User: The target is a DUF732 domain-containing protein from Pseudomonadota, possibly just one domain of it, and the binder is a nanobody, numbered sequentially.

Target: MTLLRTSLLSTALLSAALSLSAHADSDAFKKLNYDDSRTALVLVELGGQCNVNAREQDDSWIQAALATNKGPISAATQALREDKPDKYMDALKHLQCPAQ

Starting binder: DVQLVESGGGLVNPGGSLRLSCAASGRRRFPPIMGWFRQAPGKEREFVVAIFYSGFTKDAVSLEGRFTISRDNAKNTVYLQINSLRPEDTAVYYCASDWSLGGLSGDWRTDYLYWGQGTLVTVSS

Structure prediction before any mutation:
């Protein structure tokens, strides 16, 4: 339990009326980040290149991004594990925005 | 295993500008996410702005675009340009770095977050 959870509990009553809280991750993104935080980070980087906030995207966008970028995502996550910034940058350059 | 050192804080007049710096050093010199938080007296620490390795930035909506982050990868340094300073911007400003986005809470995770010691910005009234 984090200190942020305590603060969010104080404000959660206001957000329940809207069904969505400001800056809340989508359920699909929360699951991705829980299962594979490095891939989630790479998708945020892709979203930045595509002018899209990946944290708010639904499962359809996430799955399209993963399918389109299978190789570069694998290379980027490996570069993160190995602390190899040159390889990380190279992998990011090969990311492609999912089709509209 | 990364150390973050902020600098550039000080006393400024309302309407002025200030540039904060955050130098990253240590064994892990590859922080994919760098960001700035601030804590005013008696308040909780709040998010200001972050920059990703690709150059994508995310800023807090309430700051009205007055805060601009940039990154110099050759120097492992992140900058925060603060324009049109107001007394309510008075706070300790913290640099932070992260290698993952977080868990089920949806908030910035602290598990892998590295923090600087902070630099004080005081805007006179």
């Amino acid at each position: 339990m984090t200190l942020l959870r305590t603060s969010l509990l104080s404000t959660a009553l206001l957000s329940a009326a809207l069904s969505l809280s400001a800056h809340a991750d989508s359920d699909a993104f929360k699951k991705l980040n829980y299962d594979d935080s490095r891939t989630a980070l790479v998708l945020v980087e892709l979203g930045g290149q595509c002018n899209v906030n990946a944290r708010e995207q639904d499962d359809s966008w996430i799955q399209a991004a993963l399918a389109t970028n299978k190789g570069p995502i694998s290379a980027a996550t490996q570069a993160l594990r190995e602390d190899k910034p040159d390889k990380y940058m190279d992998a990011l350059k090969h990311l492609q925005c999912p089709a509209q | 295993d990364v150390q973050l050192v902020e600098s550039g804080g000080g006393l400024v007049n309302p309407g002025g500008s200030l540039r904060l710096s955050c130098a990253a050093s240590g064994r892990r010199r590859f922080p994919p996410i760098m960001g700035w938080f601030r804590q005013a007296p008696g308040k909780e620490r709040e998010f200001v702005v972050a920059i990703f390795y690709s150059g994508f930035t995310k800023d807090a909506v309430s700051l009205e675009g007055r805060f601009t982050i940039s990154r110099d990868n050759a120097k492992n340094t992140v900058y925060l340009q603060i324009n049109s300073l107001r007394p309510e911007d008075t706070a300790v400003y913290y640099c932070a770095s992260d290698w993952s986005l977080g868990g089920l809470s949806g908030d910035w995770r602290t598990d892998y977050l590295y923090w600087g010691q902070g630099t004080l910005v005081t805007v006179s009234s």

What is the site like?

Expert: It is a mostly helical surface, mixing the target's hydrophobic L41, V44, L80 and Y88 with its acidic E45 and D83. All structures and effects here are computed predictions, not measurements.

User: The binder's L101, in CDR3, rests against the target's F29 and L41. What happens to binding with L101Q?

Expert: It probably stays level. Glutamine only grazes the target's R38, which suggests the leucine's contacts are dispensable. The starting design remains the current lead.

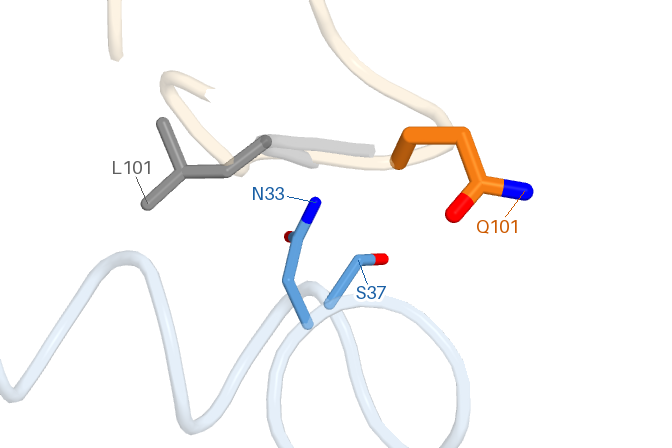
L101Q near the target's N33 and S37, with the old side chain gray, the new one orange and target residues blue. Throughout, dashed lines are the polar contacts of just the one model drawn; the text follows the consensus of the predictions, so the two can differ.

User: In CDR2, F56 touches the target's G48 and K58 grazes H23; in CDR3, S100 brushes S37. Is F56Y, K58L and S100R together an improvement?

Expert: Yes, a predicted improvement, and it becomes the current lead. The pose shifts: Y56 covers the target's V44 and G48, R100 leans on S37, and L58 skims R55. Broader packing may help, though no mutation is isolated.

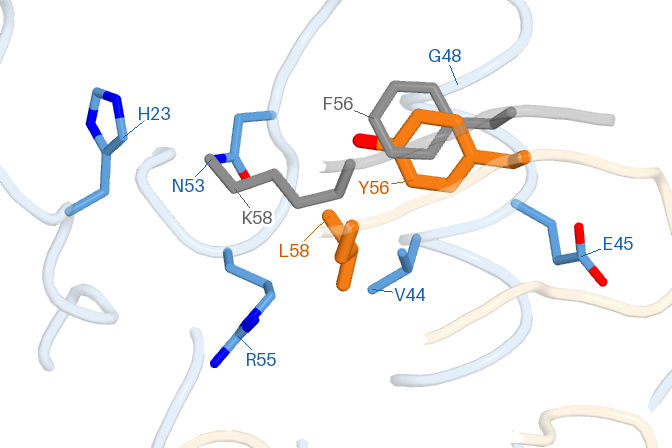
F56Y and K58L with the target's H23, V44, G48 and R55.

User: F30, in CDR1, nestles among the target's L80, D83, K84, P85 and Y88. In CDR2, F52 contacts L41, V44 and E45, and S54 hydrogen-bonds to E45. Does F30M with F52H and S54H retain, exceed or fall short of the current lead's binding?

Expert: It is predicted to fall far short. No reliable pose emerges, perhaps because several interface contacts are disturbed at once.

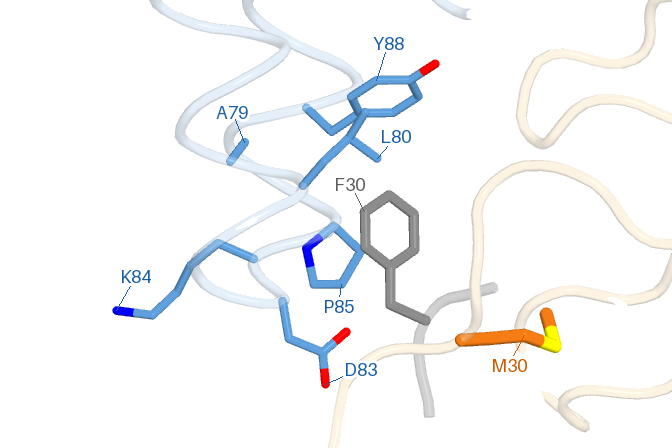
F30M laid onto the earlier pose, beside the target's L80, D83, P85 and Y88.

User: D98, in CDR3, makes no lasting target contact. Does D98P reduce affinity?

Expert: No, predicted affinity seems steady. The pose differs, but proline makes no lasting contact either, so the current lead stands.

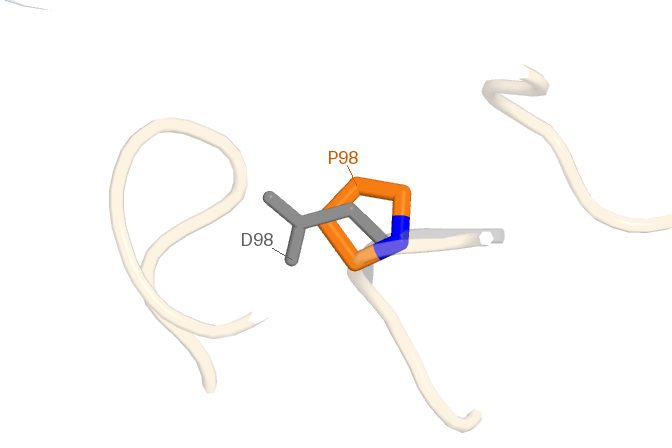
D98P, with no target residue close enough to draw.

User: R27, in CDR1, grazes the target's D83, while F52 and S54 meet the helix bearing E45. Would R27F, F52L and S54D make the binder better?

Expert: Probably not; it looks far worse, and the model finds no convincing pose. An aspartate facing the target's E45 could be repelled, but the three effects cannot be separated.

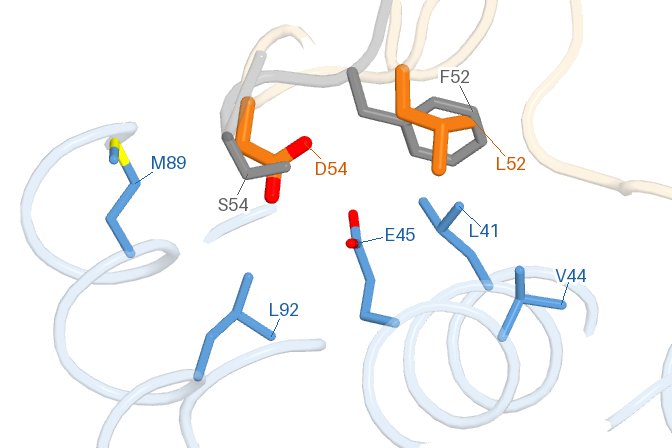
F52L and S54D with the target's L41, V44 and E45.

User: R28, in CDR1, lies near the target's similarly charged R38. What does R28N do to binding?

Expert: Binding probably deteriorates. The pose shifts, N28 touches the target's D83, and the binder's F30 loses K84. Removing a like charge might seem helpful, but arginine may suit the nearby acidic D83 better.

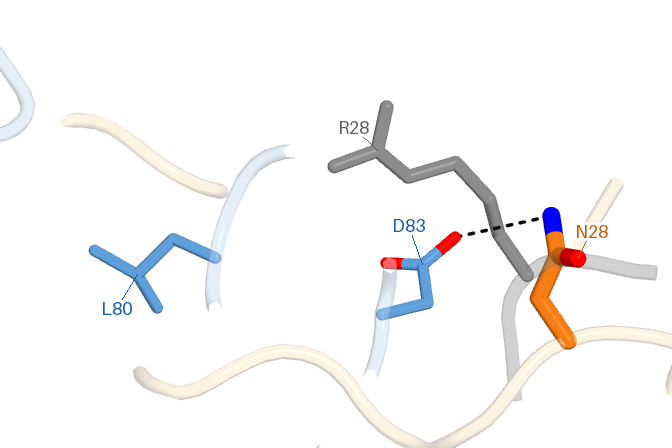
R28N with the target's L80 and D83.

User: F52 touches the target's L41, V44 and E45; in CDR3, G102 brushes N33 and S105 brushes R55. Does F52L with G102R and S105F improve on the current lead?

Expert: Yes, the prediction improves, and all three carry forward. In a shifted pose, L52 keeps L41 and E45, R102 meets Y34, and F105 spreads across F29, N33, L41 and R55. The binder's R29 gains a hydrogen bond to D83's backbone, while Y56, R100 and L101 each lose a contact. A ring covering hydrophobic surface is a plausible, unisolated cause. Leucine at 52 is evidently tolerable in this setting.

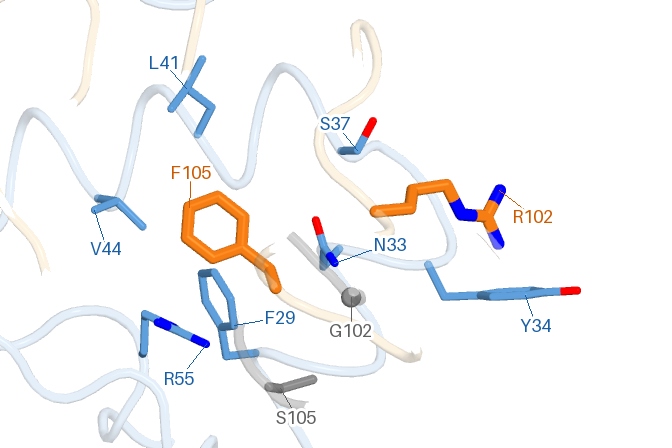
S105F and G102R with the target's F29, N33, Y34, L41 and R55.

User: L101 now rests on the target's L41. Does L101G retain, exceed or fall short of the current lead's binding?

Expert: It exceeds it in the prediction and becomes the current lead. Glycine only skims the target's N33 and L41, R29 loses its bond to D83's backbone, and F30 loses K84. The contacts don't explain the gain; glycine may let CDR3 settle more easily.

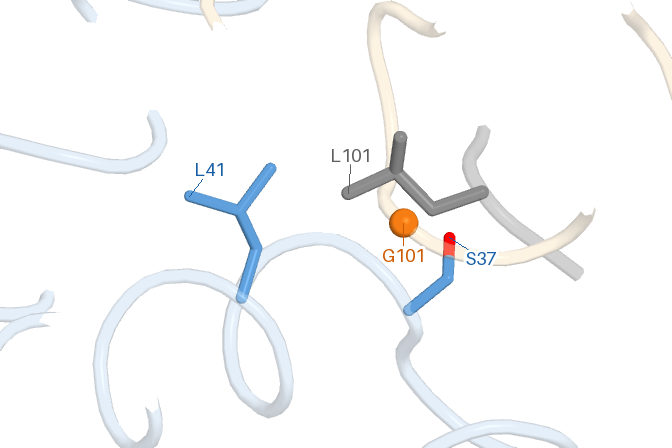
L101G with the target's S37 and L41.

User: L52 sits against the target's V44 and E45, R102 hydrogen-bonds to Y34's backbone, and F105 covers F29, L41, V44 and R55. Do L52K, R102N and F105W reduce affinity?

Expert: Yes, predicted affinity drops sharply, with no dependable pose. Charge beside the target's V44 or excess bulk at binder position 105 could be responsible.

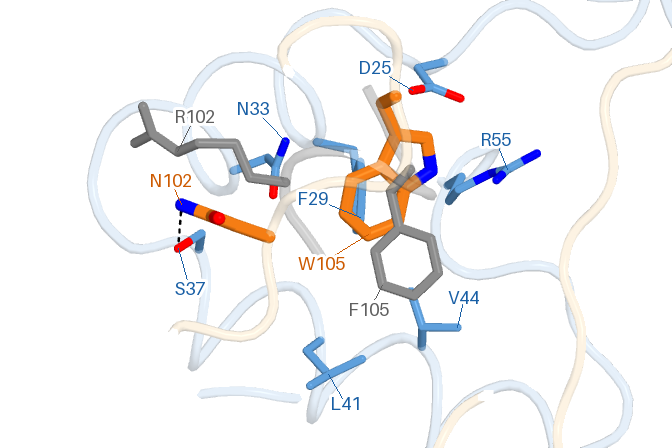
F105W and R102N with the target's F29, N33, L41, V44 and R55.

User: R29, in CDR1, contacts the target's D83 and P85, with a backbone hydrogen bond to D83. S54 bonds to E45, and G101 skims N33 and L41. Would R29L, S54T and G101K make the binder better?

Expert: Probably not; it looks far worse. The pose shifts, L29 keeps only packing against D83, and R102 loses its bond to Y34. T54 still bonds to E45, while K101 grazes the target's R38. Positive charge moved away from an acid and toward an arginine may contribute.

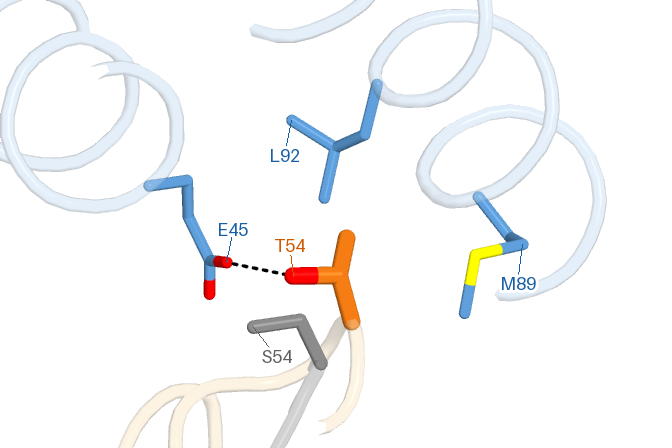
S54T with the target's E45, M89 and L92.

User: P31, in CDR1, has no stable target contact. What happens to binding with P31F?

Expert: Binding probably improves, making this the current lead. F31 has no stable contact either, but the binder's R28 gains a salt bridge to D83 and F30 regains K84. Replacing the rigid proline may let its neighbors fit better.

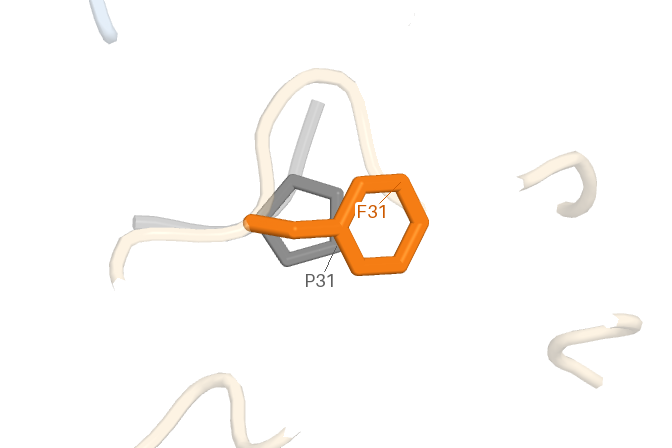
P31F, with no target residue close enough to draw.

User: L52 lies against the target's V44 and E45. Is L52K alone an improvement?

Expert: No, it is a large predicted step backward. Lysine keeps both contacts and adds a salt bridge to E45 and a hydrogen bond to V44's backbone. However, the binder's Y53 loses Y88, and Y56 trades V44 for Q49. The new bonds may not repay the cost of stripping water from a charge and unsettling nearby packing.

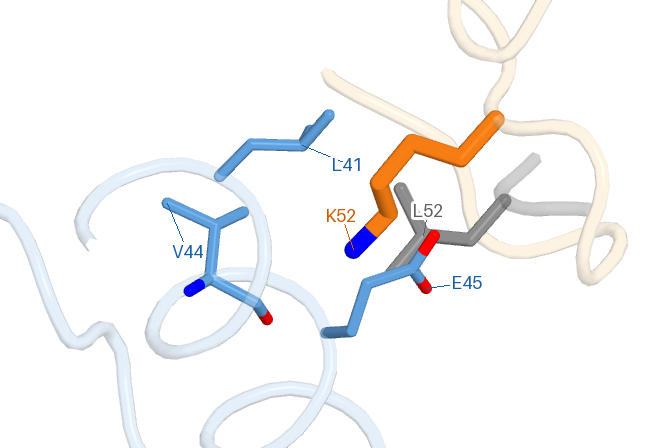
L52K with the target's L41, V44 and E45.

User: R102 now leans on the target's S37. Does R102Q retain, exceed or fall short of the current lead's binding?

Expert: It is predicted to retain it, so the current lead stays. The pose shifts, but glutamine also reaches S37, suggesting that the charge is unnecessary.

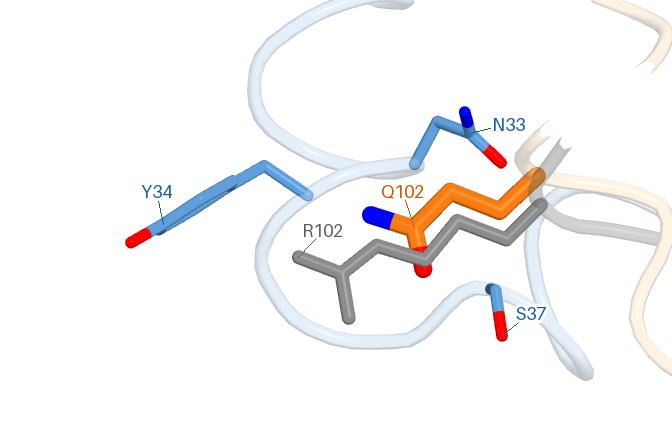
R102Q with the target's N33, Y34 and S37.

User: In CDR3, G103 and R109 lack lasting contacts, and G106 brushes the target's N33. Do G103I, G106T and R109D reduce affinity?

Expert: No, computed affinity seems steady, and none is kept. In a shifted pose, I103 meets the target's L41, T106 hydrogen-bonds to D25, and D109 stays clear. The binder's L58 gains V44, but F105 loses L41 and V44, so gains and losses may cancel.

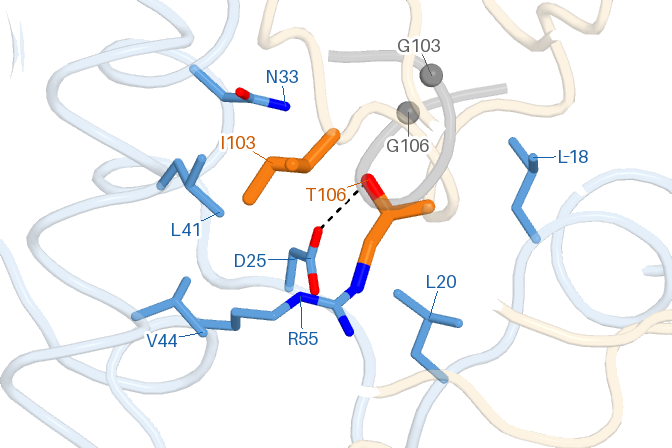
G106T and G103I with the target's D25, N33, L41 and V44.

User: F30 nestles among the target's L80, D83, K84, P85 and Y88, with a backbone hydrogen bond to D83. Would F30K make the binder better?

Expert: Probably not; it looks far worse. The pose shifts, lysine touches only the target's M89, and the binder's R28 and R29 both let go of D83, although P32 and Y53 gain contacts. The ring appears to anchor CDR1 in a way a flexible, charged chain cannot.

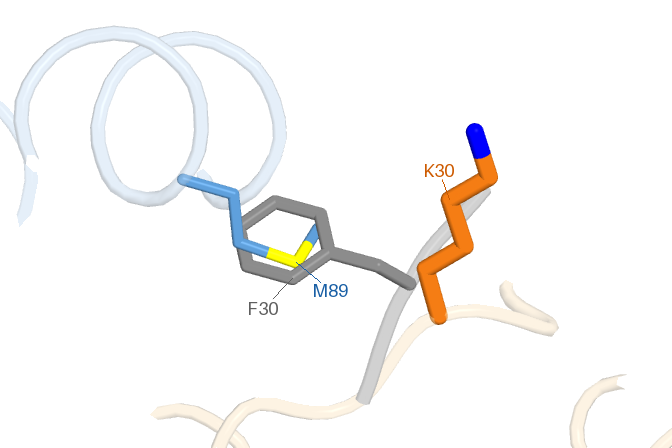
F30K with the target's M89.

User: R28 forms a salt bridge with the target's D83; in CDR3, L104 grazes R55 and D107 has no lasting contact. What happens to binding with R28W, L104I and D107G?

Expert: It probably deteriorates greatly. W28 touches D83 without the salt bridge, and neither I104 nor G107 holds the target. As the pose shifts, L41 gains the binder's L52 but loses P32, and Y53 adds a backbone bond to E45. The lost charge pair is a likely contributor, consistent with R28N, though not isolated here.

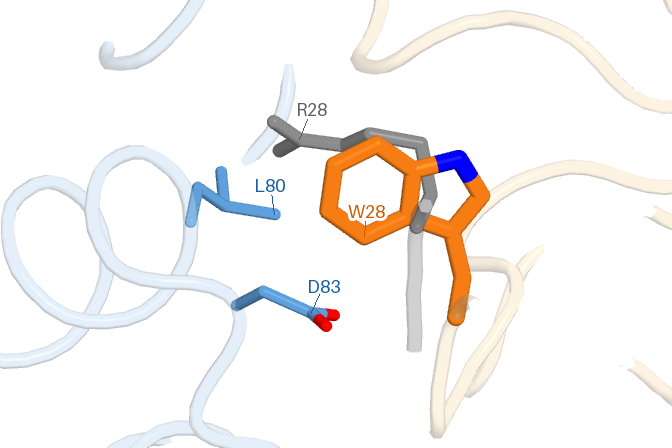
R28W with the target's L80 and D83.

User: Which design is best overall?

Expert: The one carrying P31F, F52L, F56Y, K58L, S100R, L101G, G102R and S105F. It is predicted to bind far better than the start, with a confidently modelled interface.

Final binder: DVQLVESGGGLVNPGGSLRLSCAASGRRRFFPIMGWFRQAPGKEREFVVAILYSGYTLDAVSLEGRFTISRDNAKNTVYLQINSLRPEDTAVYYCASDWRGRGLFGDWRTDYLYWGQGTLVTVSS

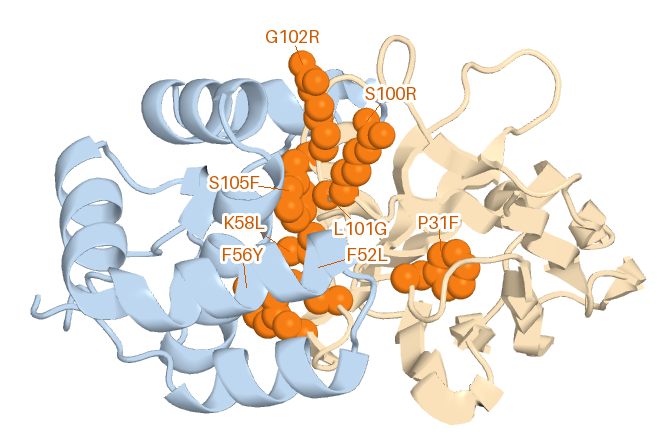
The final complex, with the target pale blue, the binder pale orange and side chains that differ from the start as orange spheres.

User: What does this target want from a binder?

Expert: In CDR1, the predictions favor phenylalanine at 30 against the target's L80, P85 and Y88, arginines at 28 and 29 beside D83, and phenylalanine over proline at 31. P32 stays against L41 and L80.

In CDR2, they favor a hydrophobic residue at 52 over the target's V44, and a small hydroxyl side chain at 54 bonding to E45. Tyrosines at 53 and 56 cover Y88 and M89, and V44 and G48, respectively.

In CDR3, they favor glycine at 101 and phenylalanine at 105 across the target's F29, L41, V44 and R55. R100 hydrogen-bonds to S37 through its backbone, and 102 accepts arginine or glutamine.

They disfavor replacing R28, and especially putting lysine at 30 or 52, even where it offers a new salt bridge.